# Nanobody recognition of a Sphingobium JAB domain-containing protein

The target was a JAB domain-containing protein from Sphingobium: MVSPKWSGLGWPESGEHGQIWRMACLDHSWRKSTHEDATTLYFDGDFMPIGSRRFAGKEDGVSPDWSLVMGDMLVFGARFLILQHNHPSGDPSPSMSDIVVTRSLCAMLRPLRLKLIDHVIWAGDRHYSFRANGLM

The starting nanobody, numbered sequentially along its chain: QVQLQESGGGLVQPGGSLRLSCAASGSIASFDSLGWYRQPPGKQREWVATIFDDGLKLYADSVKGRFAISRDNAKNTVYLQMNDLKPEDTAVYYCNARRGRARSWGQGTQVTVSS

Co-folded model of the target and the binder:
Amino acid sequence: MVSPKWSGLGWPESGEHGQIWRMACLDHSWRKSTHEDATTLYFDGDFMPIGSRRFAGKEDGVSPDWSLVMGDMLVFGARFLILQHNHPSGDPSPSMSDIVVTRSLCAMLRPLRLKLIDHVIWAGDRHYSFRANGLM
Amino acid sequence: QVQLQESGGGLVQPGGSLRLSCAASGSIASFDSLGWYRQPPGKQREWVATIFDDGLKLYADSVKGRFAISRDNAKNTVYLQMNDLKPEDTAVYYCNARRGRARSWGQGTQVTVSS
């Protein structure tokens, strides 16, 4: 059962904790990289942030290792995660690869009753939320 | 289990500053995350700030720009610098540490912001 904080606050998509995550990550050092880097951020059943992992990528892509992500969720006792990456091009629009990756991760998590809360793409000060745009 | 002890709370006027400390009985270098939570009078405990082992810091929107979390691994201590304090920041502040599924809480320190 999702707690009232989850449903009533719009966390993780638009509530206080989701806003906090986006605001806290306004340090742009990795978002201004010439490489696509990705970060997974993990949350427990009370919506508290409990772990983080960074995946370094290439100029034209990043491929998070899903075995590491699934391992992290087990190790941290996570119920939820947020996936983020940047587009050095300055265009936050998702590629087809971004869409496929996101759907694949959702499909892997669903049988385990774990949830990808959102996938957020950063391009400088602009962003794209998969959940807000109906792609999850 | 690691024990956590908060200190640095007290009475302060609006606009003032306090620095909270959380001393751990063992090494904090191996924790996945260290954080601060608070429980305002008559309200549920709420998240304030977290620092992860990779250095990423997250803040609640209500404290962003006024509070700063940091840690000193050599002293096994995590800090919360609180500036521009407001009456709404009045609460018992709790330190939290997590390693895998294990979690530890301190007993809390009272912060009161009152004119």
């Amino acid at each position: 059962m999702v707690s009232p904080k989850w449903s009533g606050l719009g966390w993780p998509e638009s509530g206080e904790h989701g806003q906090i995550w986006r605001m806290a990550c306004l340090d742009h050092s990795w978002r201004k990289s010439t490489h696509e880097d990705a970060t997974t951020l993990y949350f427990d059943g009370d919506f508290m942030p409990i772990g983080s992992r960074r995946f370094a990528g290439k100029e034209d892509g990043v491929s998070p290792d899903w075995s590491l992500v699934m391992g992290d969720m087990l190790v941290f006792g996570a119920r939820f995660l947020i996936l983020q990456h940047n587009h050095p091009s300055g265009d936050p629009s998702p590629s087809m690869s971004d869409i496929v990756v996101t759907r694949s991760l959702c499909a892997m998590l669903r049988p385990l009753r774990l949830k990808l809360i959102d996938h957020v793409i950063w391009a400088g000060d602009r962003h794209y939320s998969f959940r807000a745009n109906g792609l999850m | 289990q690691v024990q956590l002890q908060e200190s640095g709370g007290g009475l302060v006027q609006p606009g003032g500053s306090l620095r909270l400390s959380c001393a751990a009985s063992g090494s904090i270098a191996s924790f996945d995350s260290l954080g601060w939570y608070r429980q305002p009078p008559g309200k549920q405990r709420e998240w304030v700030a977290t620092i992860f082992d990779d250095g990423l810091k997250l803040y609640a929107d209500s404290v962003k720009g006024r509070f700063a979390i940091s840690r000193d691994n050599a002293k096994n201590t995590v800090y919360l610098q609180m500036n521009d304090l407001k009456p709404e920041d009045t609460a018992v502040y709790y330190c939290n540490a997590r390693r895998g599924r294990a979690r530890s809480w301190g007993q809390g320190t009272q912060v009161t912001v009152s004119s």

All structures and changes in binding described here were predicted, and none was measured.

## The CDR loops around target P49 and I50

The first variant, R98→Y in CDR3, left predicted binding about the same. Tyrosine gave up arginine's salt bridge to target D44 but still lay against target I50 in a shifted pose, suggesting that the charge was dispensable. The starting design remained the parent sequence, the best so far and the basis for the next variant.

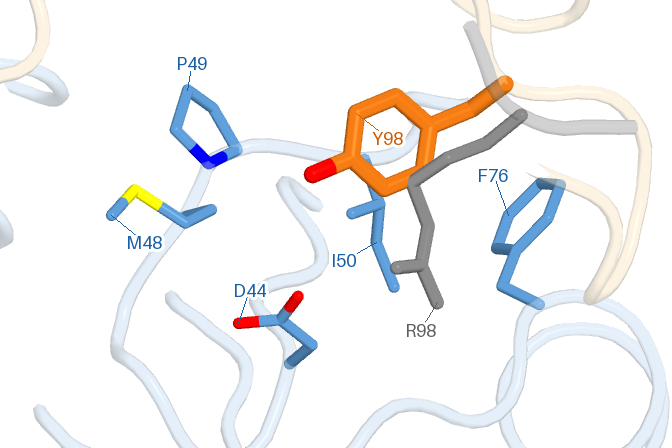
R98→Y near target D44, I50 and F76, with the old side chain in gray, the new one in orange and target residues in blue. Each close-up shows one of several predicted models, with close polar atoms joined by dashes; the text goes by what most predictions agree on, which may be fewer bonds.

With D32→N in CDR1, the modelled interface improved. Asparagine retained aspartate's contact with target F76 and added a hydrogen bond to the backbone of target I50. A neutral amide can donate such a bond, and probably sits more easily than a carboxylate beside an aromatic ring. N32 entered the parent sequence.

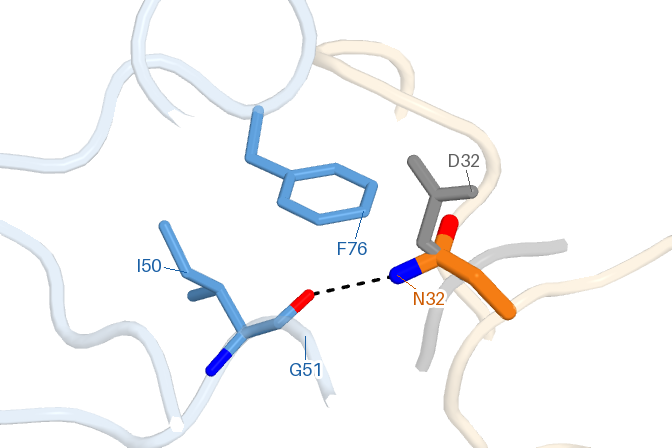
D32→N with target I50, G51 and F76.

The CDR2 substitution F52→V was computed to be unfavorable. Phenylalanine had covered target P49, I50, G51 and S52, whereas valine reached only P49 and G51, and the pose moved. The broad ring apparently suited this stretch, where glycine leaves the backbone accessible, and F52 was retained.

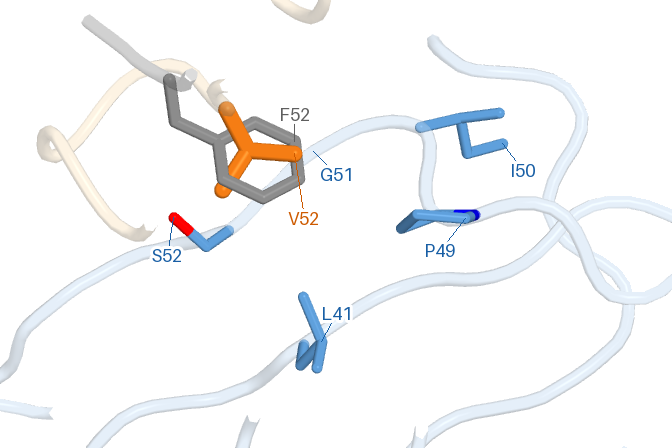
F52→V beside target L41 and P49 through S52.

A variant combining N32→F in CDR1 with L56→R in CDR2 was predicted to bind worse. F32 traded the hydrogen bond to target I50 and the contact with F76 for packing against L41 and P49 through G51. R56 left target D27 and L41 for M23, bonding to its backbone. In the rearranged complex, binder F52 lost target I50 and G51, perhaps displaced by the new ring. Neither substitution could be blamed alone, and both were dropped.

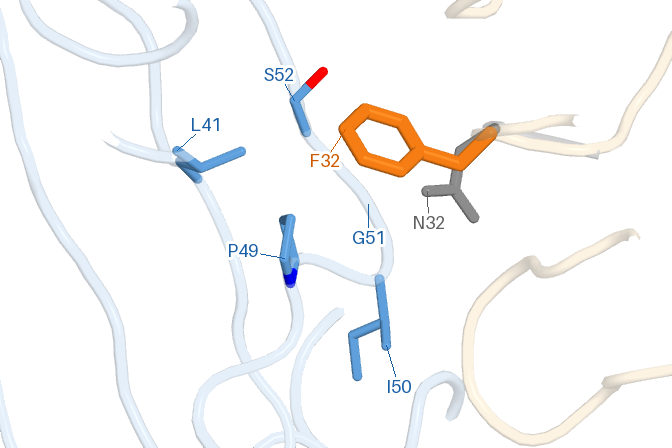
N32→F near target L41 and P49 through S52, with the old binder laid onto the new pose.

When L58→F in CDR2 was paired with R98→Y, the modelled interface deteriorated sharply. L58 had rested on target A24 and P49, while R98 had touched I50 and bonded to the backbone of F76. The variant could not be placed reliably and was discarded. The earlier tolerance of Y98 hinted at crowding by F58, although that result came from a different parent sequence.

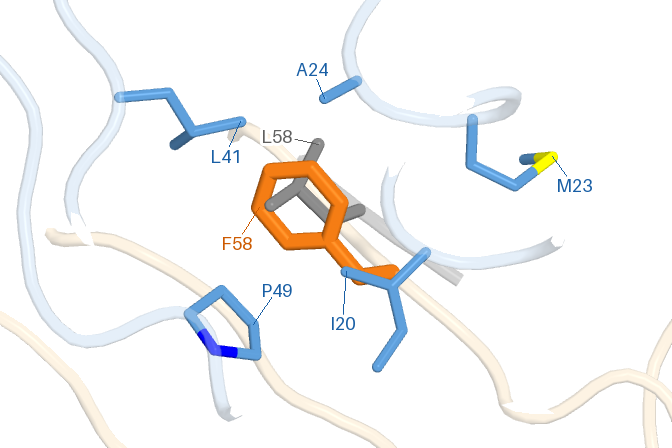
L58→F among target I20, M23, A24, L41 and P49.

## The target strand and its surroundings

D54→T in CDR2 was computed to be favorable and joined the parent sequence. Threonine preserved the hydrogen bond to target S52 while also packing against S52 and R53. Its hydroxyl and methyl groups plausibly let one short side chain serve both purposes. Elsewhere, binder R98 regained its salt bridge to target D44.

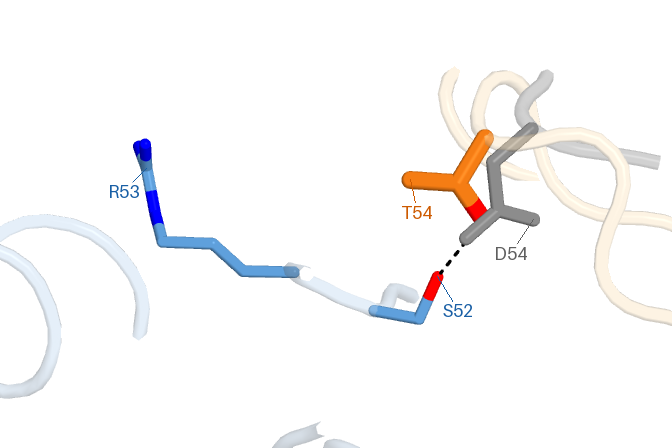
D54→T beside target S52 and R53.

Predicted binding was essentially unchanged by A29→S in CDR1, which was not adopted. Neither residue made lasting contact with the target, so the added hydroxyl had no evident partner there.

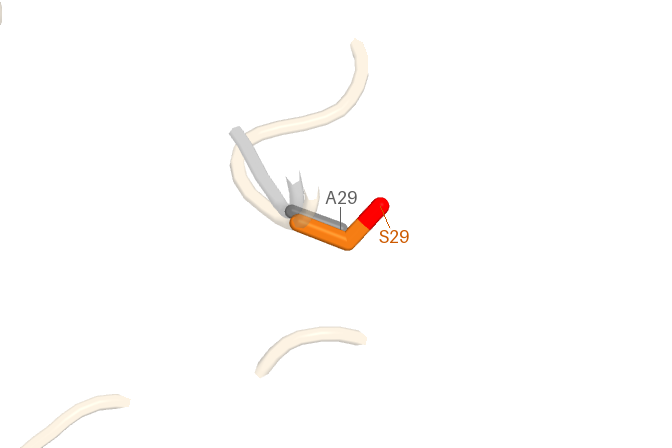
A29→S, with no target residue close enough to be drawn.

Together, F52→Y in CDR2 and R101→Y in CDR3 were computed to be strongly unfavorable. In the parent sequence, F52 had spanned target P49 through S52, and R101 had bonded to the backbone of L74 and touched G77. No dependable pose emerged for the variant, which was set aside. Burying a hydroxyl at binder position 52 or fitting a rigid ring at 101 might have been costly, but the two effects could not be separated.

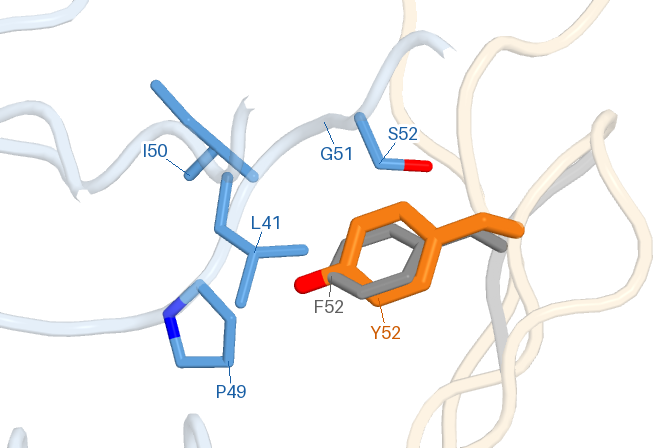
F52→Y with target L41 and P49 through S52.

The variant carrying S33→A in CDR1 and L56→I in CDR2 was predicted to bind better. Alanine stayed against target I50, presenting a methyl group without serine's hydroxyl to that hydrophobic residue. Isoleucine kept leucine's contact with target L41 and also reached R54. Either a better match in polarity or a better fit in shape could have been responsible, and both substitutions were carried forward.

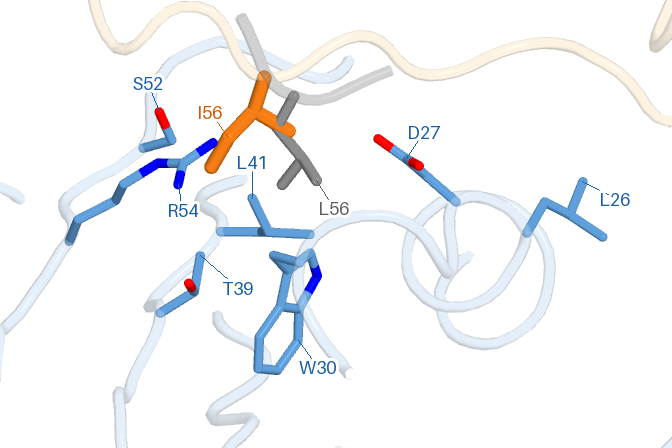
L56→I among target residues including T39, L41, S52 and R54.

Y59→R in CDR2 made no appreciable difference to predicted binding and was left out. Tyrosine had no persistent target contact, and arginine only grazed target M23, A24 and L26, none of which offered a complementary charge.

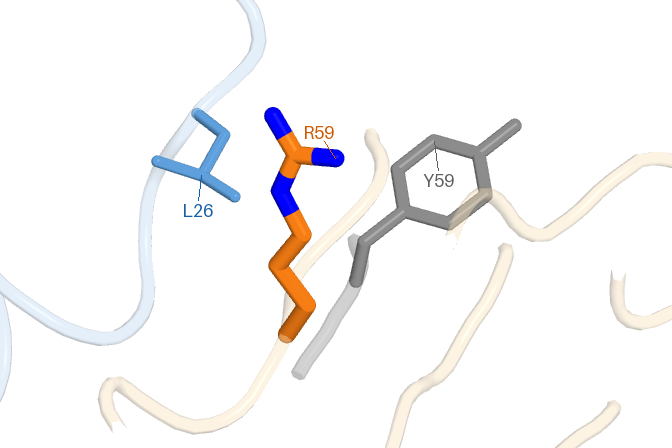
Y59→R near target L26.

## Side chains facing target P49 and I50

The modelled interface deteriorated with T50→L in CDR2. Both residues touched target P49, but the pose shifted, and despite some new contacts, binder A33 lost target I50, W47 lost P49 and I56 lost R54. Leucine was probably too bulky for this site, so threonine stayed.

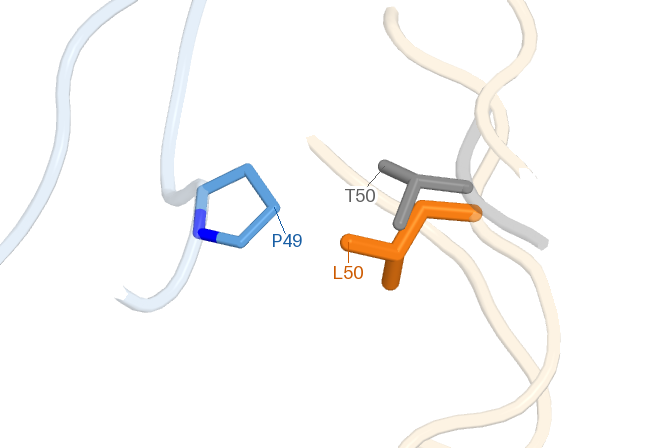
T50→L against target P49.

A33→V in CDR1 was predicted to weaken binding. Valine still met target I50, but the binder moved, separating its F52 from target I50, its I56 from R54 and its R101 from G77. The two extra methyl groups seemed to demand room that serine and alanine had not needed. The parent sequence kept A33.

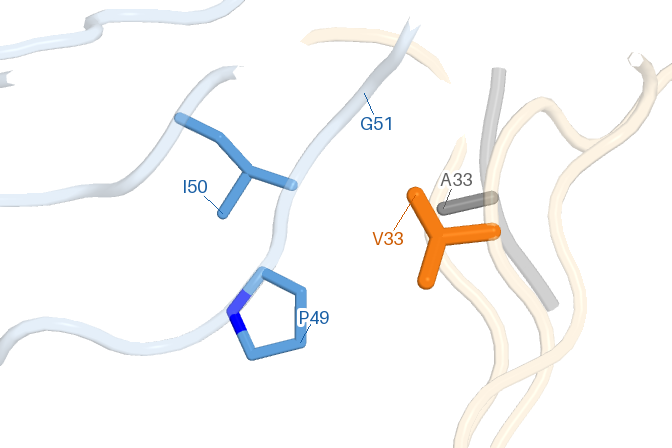
A33→V beside target P49, I50 and G51.

## CDR3 and the interface rim

R103→Y in CDR3 was computed to be roughly neutral and was not retained. The salt bridge to target D44 disappeared, and tyrosine merely brushed target M1. An ion pair exposed to water often contributes little, which may have applied here.

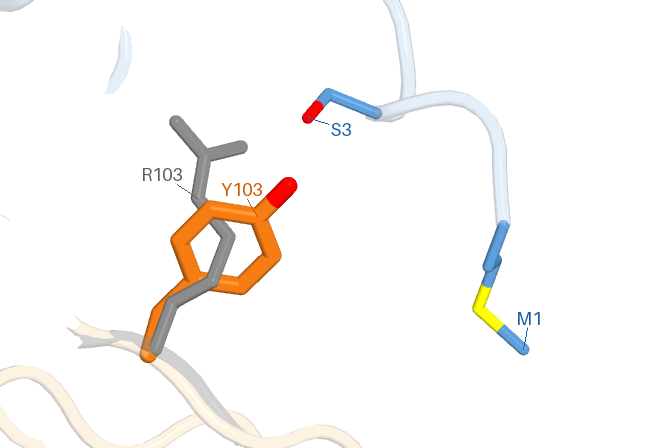
R103→Y near target M1 and S3, with the old binder laid onto the new pose.

After N96→T, also in CDR3, the modelled interface was neither better nor worse, and the parent sequence stood. Asparagine's glancing contact with target M48 vanished. The pose shifted and both binder R98 and R103 lost their salt bridges to target D44, while binder T54 gained packing on target R53 and R54, possibly in compensation.

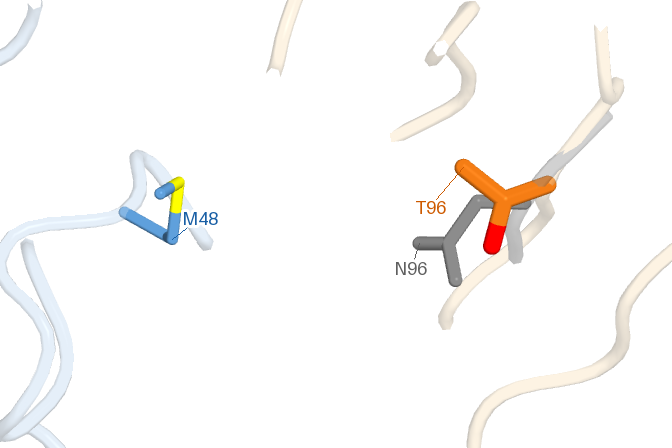
N96→T near target M48.

The CDR2 substitution D53→P left predicted binding much as it was and was not taken up. Aspartate had scarcely reached target S52, and proline had no stable contact. The loop evidently tolerated both the lost charge and a more constrained backbone.

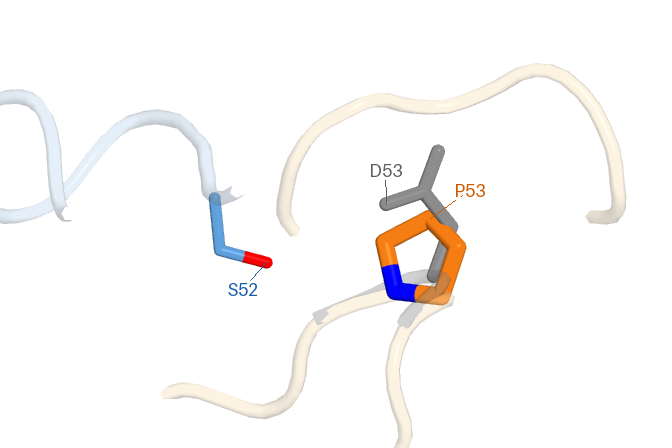
D53→P near target S52.

Combining R98→M and R101→M in CDR3 produced no clear change in predicted binding. M98 still lay against target I50, and M101 kept the main-chain hydrogen bond to V75 and the contact with G77. The bond to target L74 was lost, as were the salt bridges from binder positions 98 and 103 to D44. Flexible, uncharged chains thus appeared sufficient, although they offered no reason to replace the parent sequence.

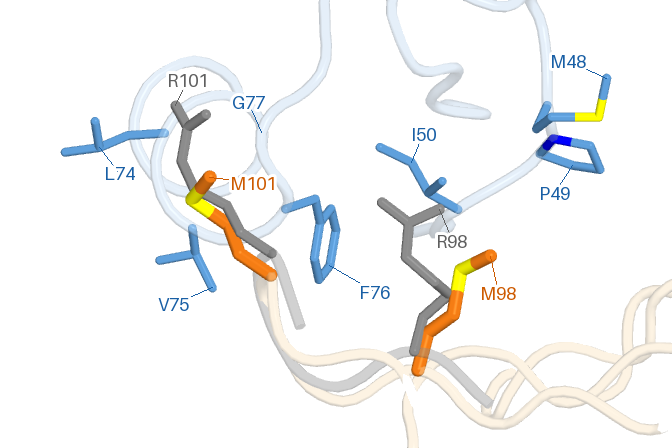
R98→M and R101→M with target M48 through I50 and L74 through G77.

## What the predictions favor

The best design carried D32→N, S33→A, D54→T and L56→I, and was predicted to bind far better than the start, with a confidently modelled interface: QVQLQESGGGLVQPGGSLRLSCAASGSIASFNALGWYRQPPGKQREWVATIFDTGIKLYADSVKGRFAISRDNAKNTVYLQMNDLKPEDTAVYYCNARRGRARSWGQGTQVTVSS

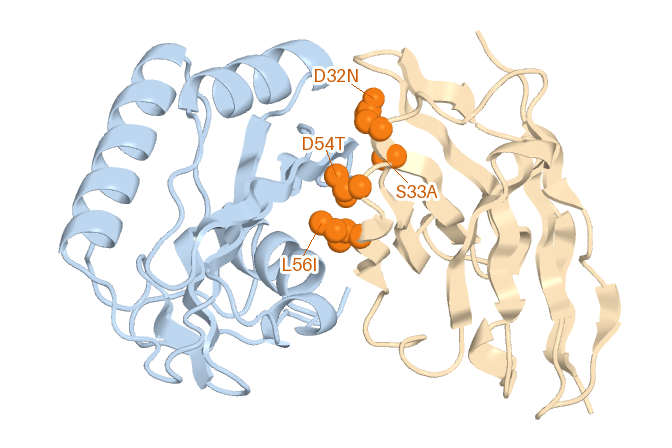
The final complex, with the target in pale blue, the binder in pale orange and side chains differing from the start as orange spheres.

The predictions favored close coverage of target P49 through S52. On the binder, this meant phenylalanine at 52, compact residues at 33 and 50, a neutral amide at 32 bonding to the backbone of target I50, and threonine at 54 bonding to and packing on target S52. Aliphatic I56 and L58 covered target L41, with I56 favored only in combination with A33. Framework residues Y37, W47 and W105 met target M48 or P49, and binder D61 paired with target R22, though none of these was varied.

In CDR3, packing on target I50 and main-chain bonding to V75 persisted without the arginines at 98 and 101, while the salt bridges to target D44 appeared expendable. The predictions argued against shrinking binder F52 or adding bulk at 33 or 50. New aromatic side chains at 32, 52, 58 and 101 also warranted caution, although each was tested only alongside another substitution.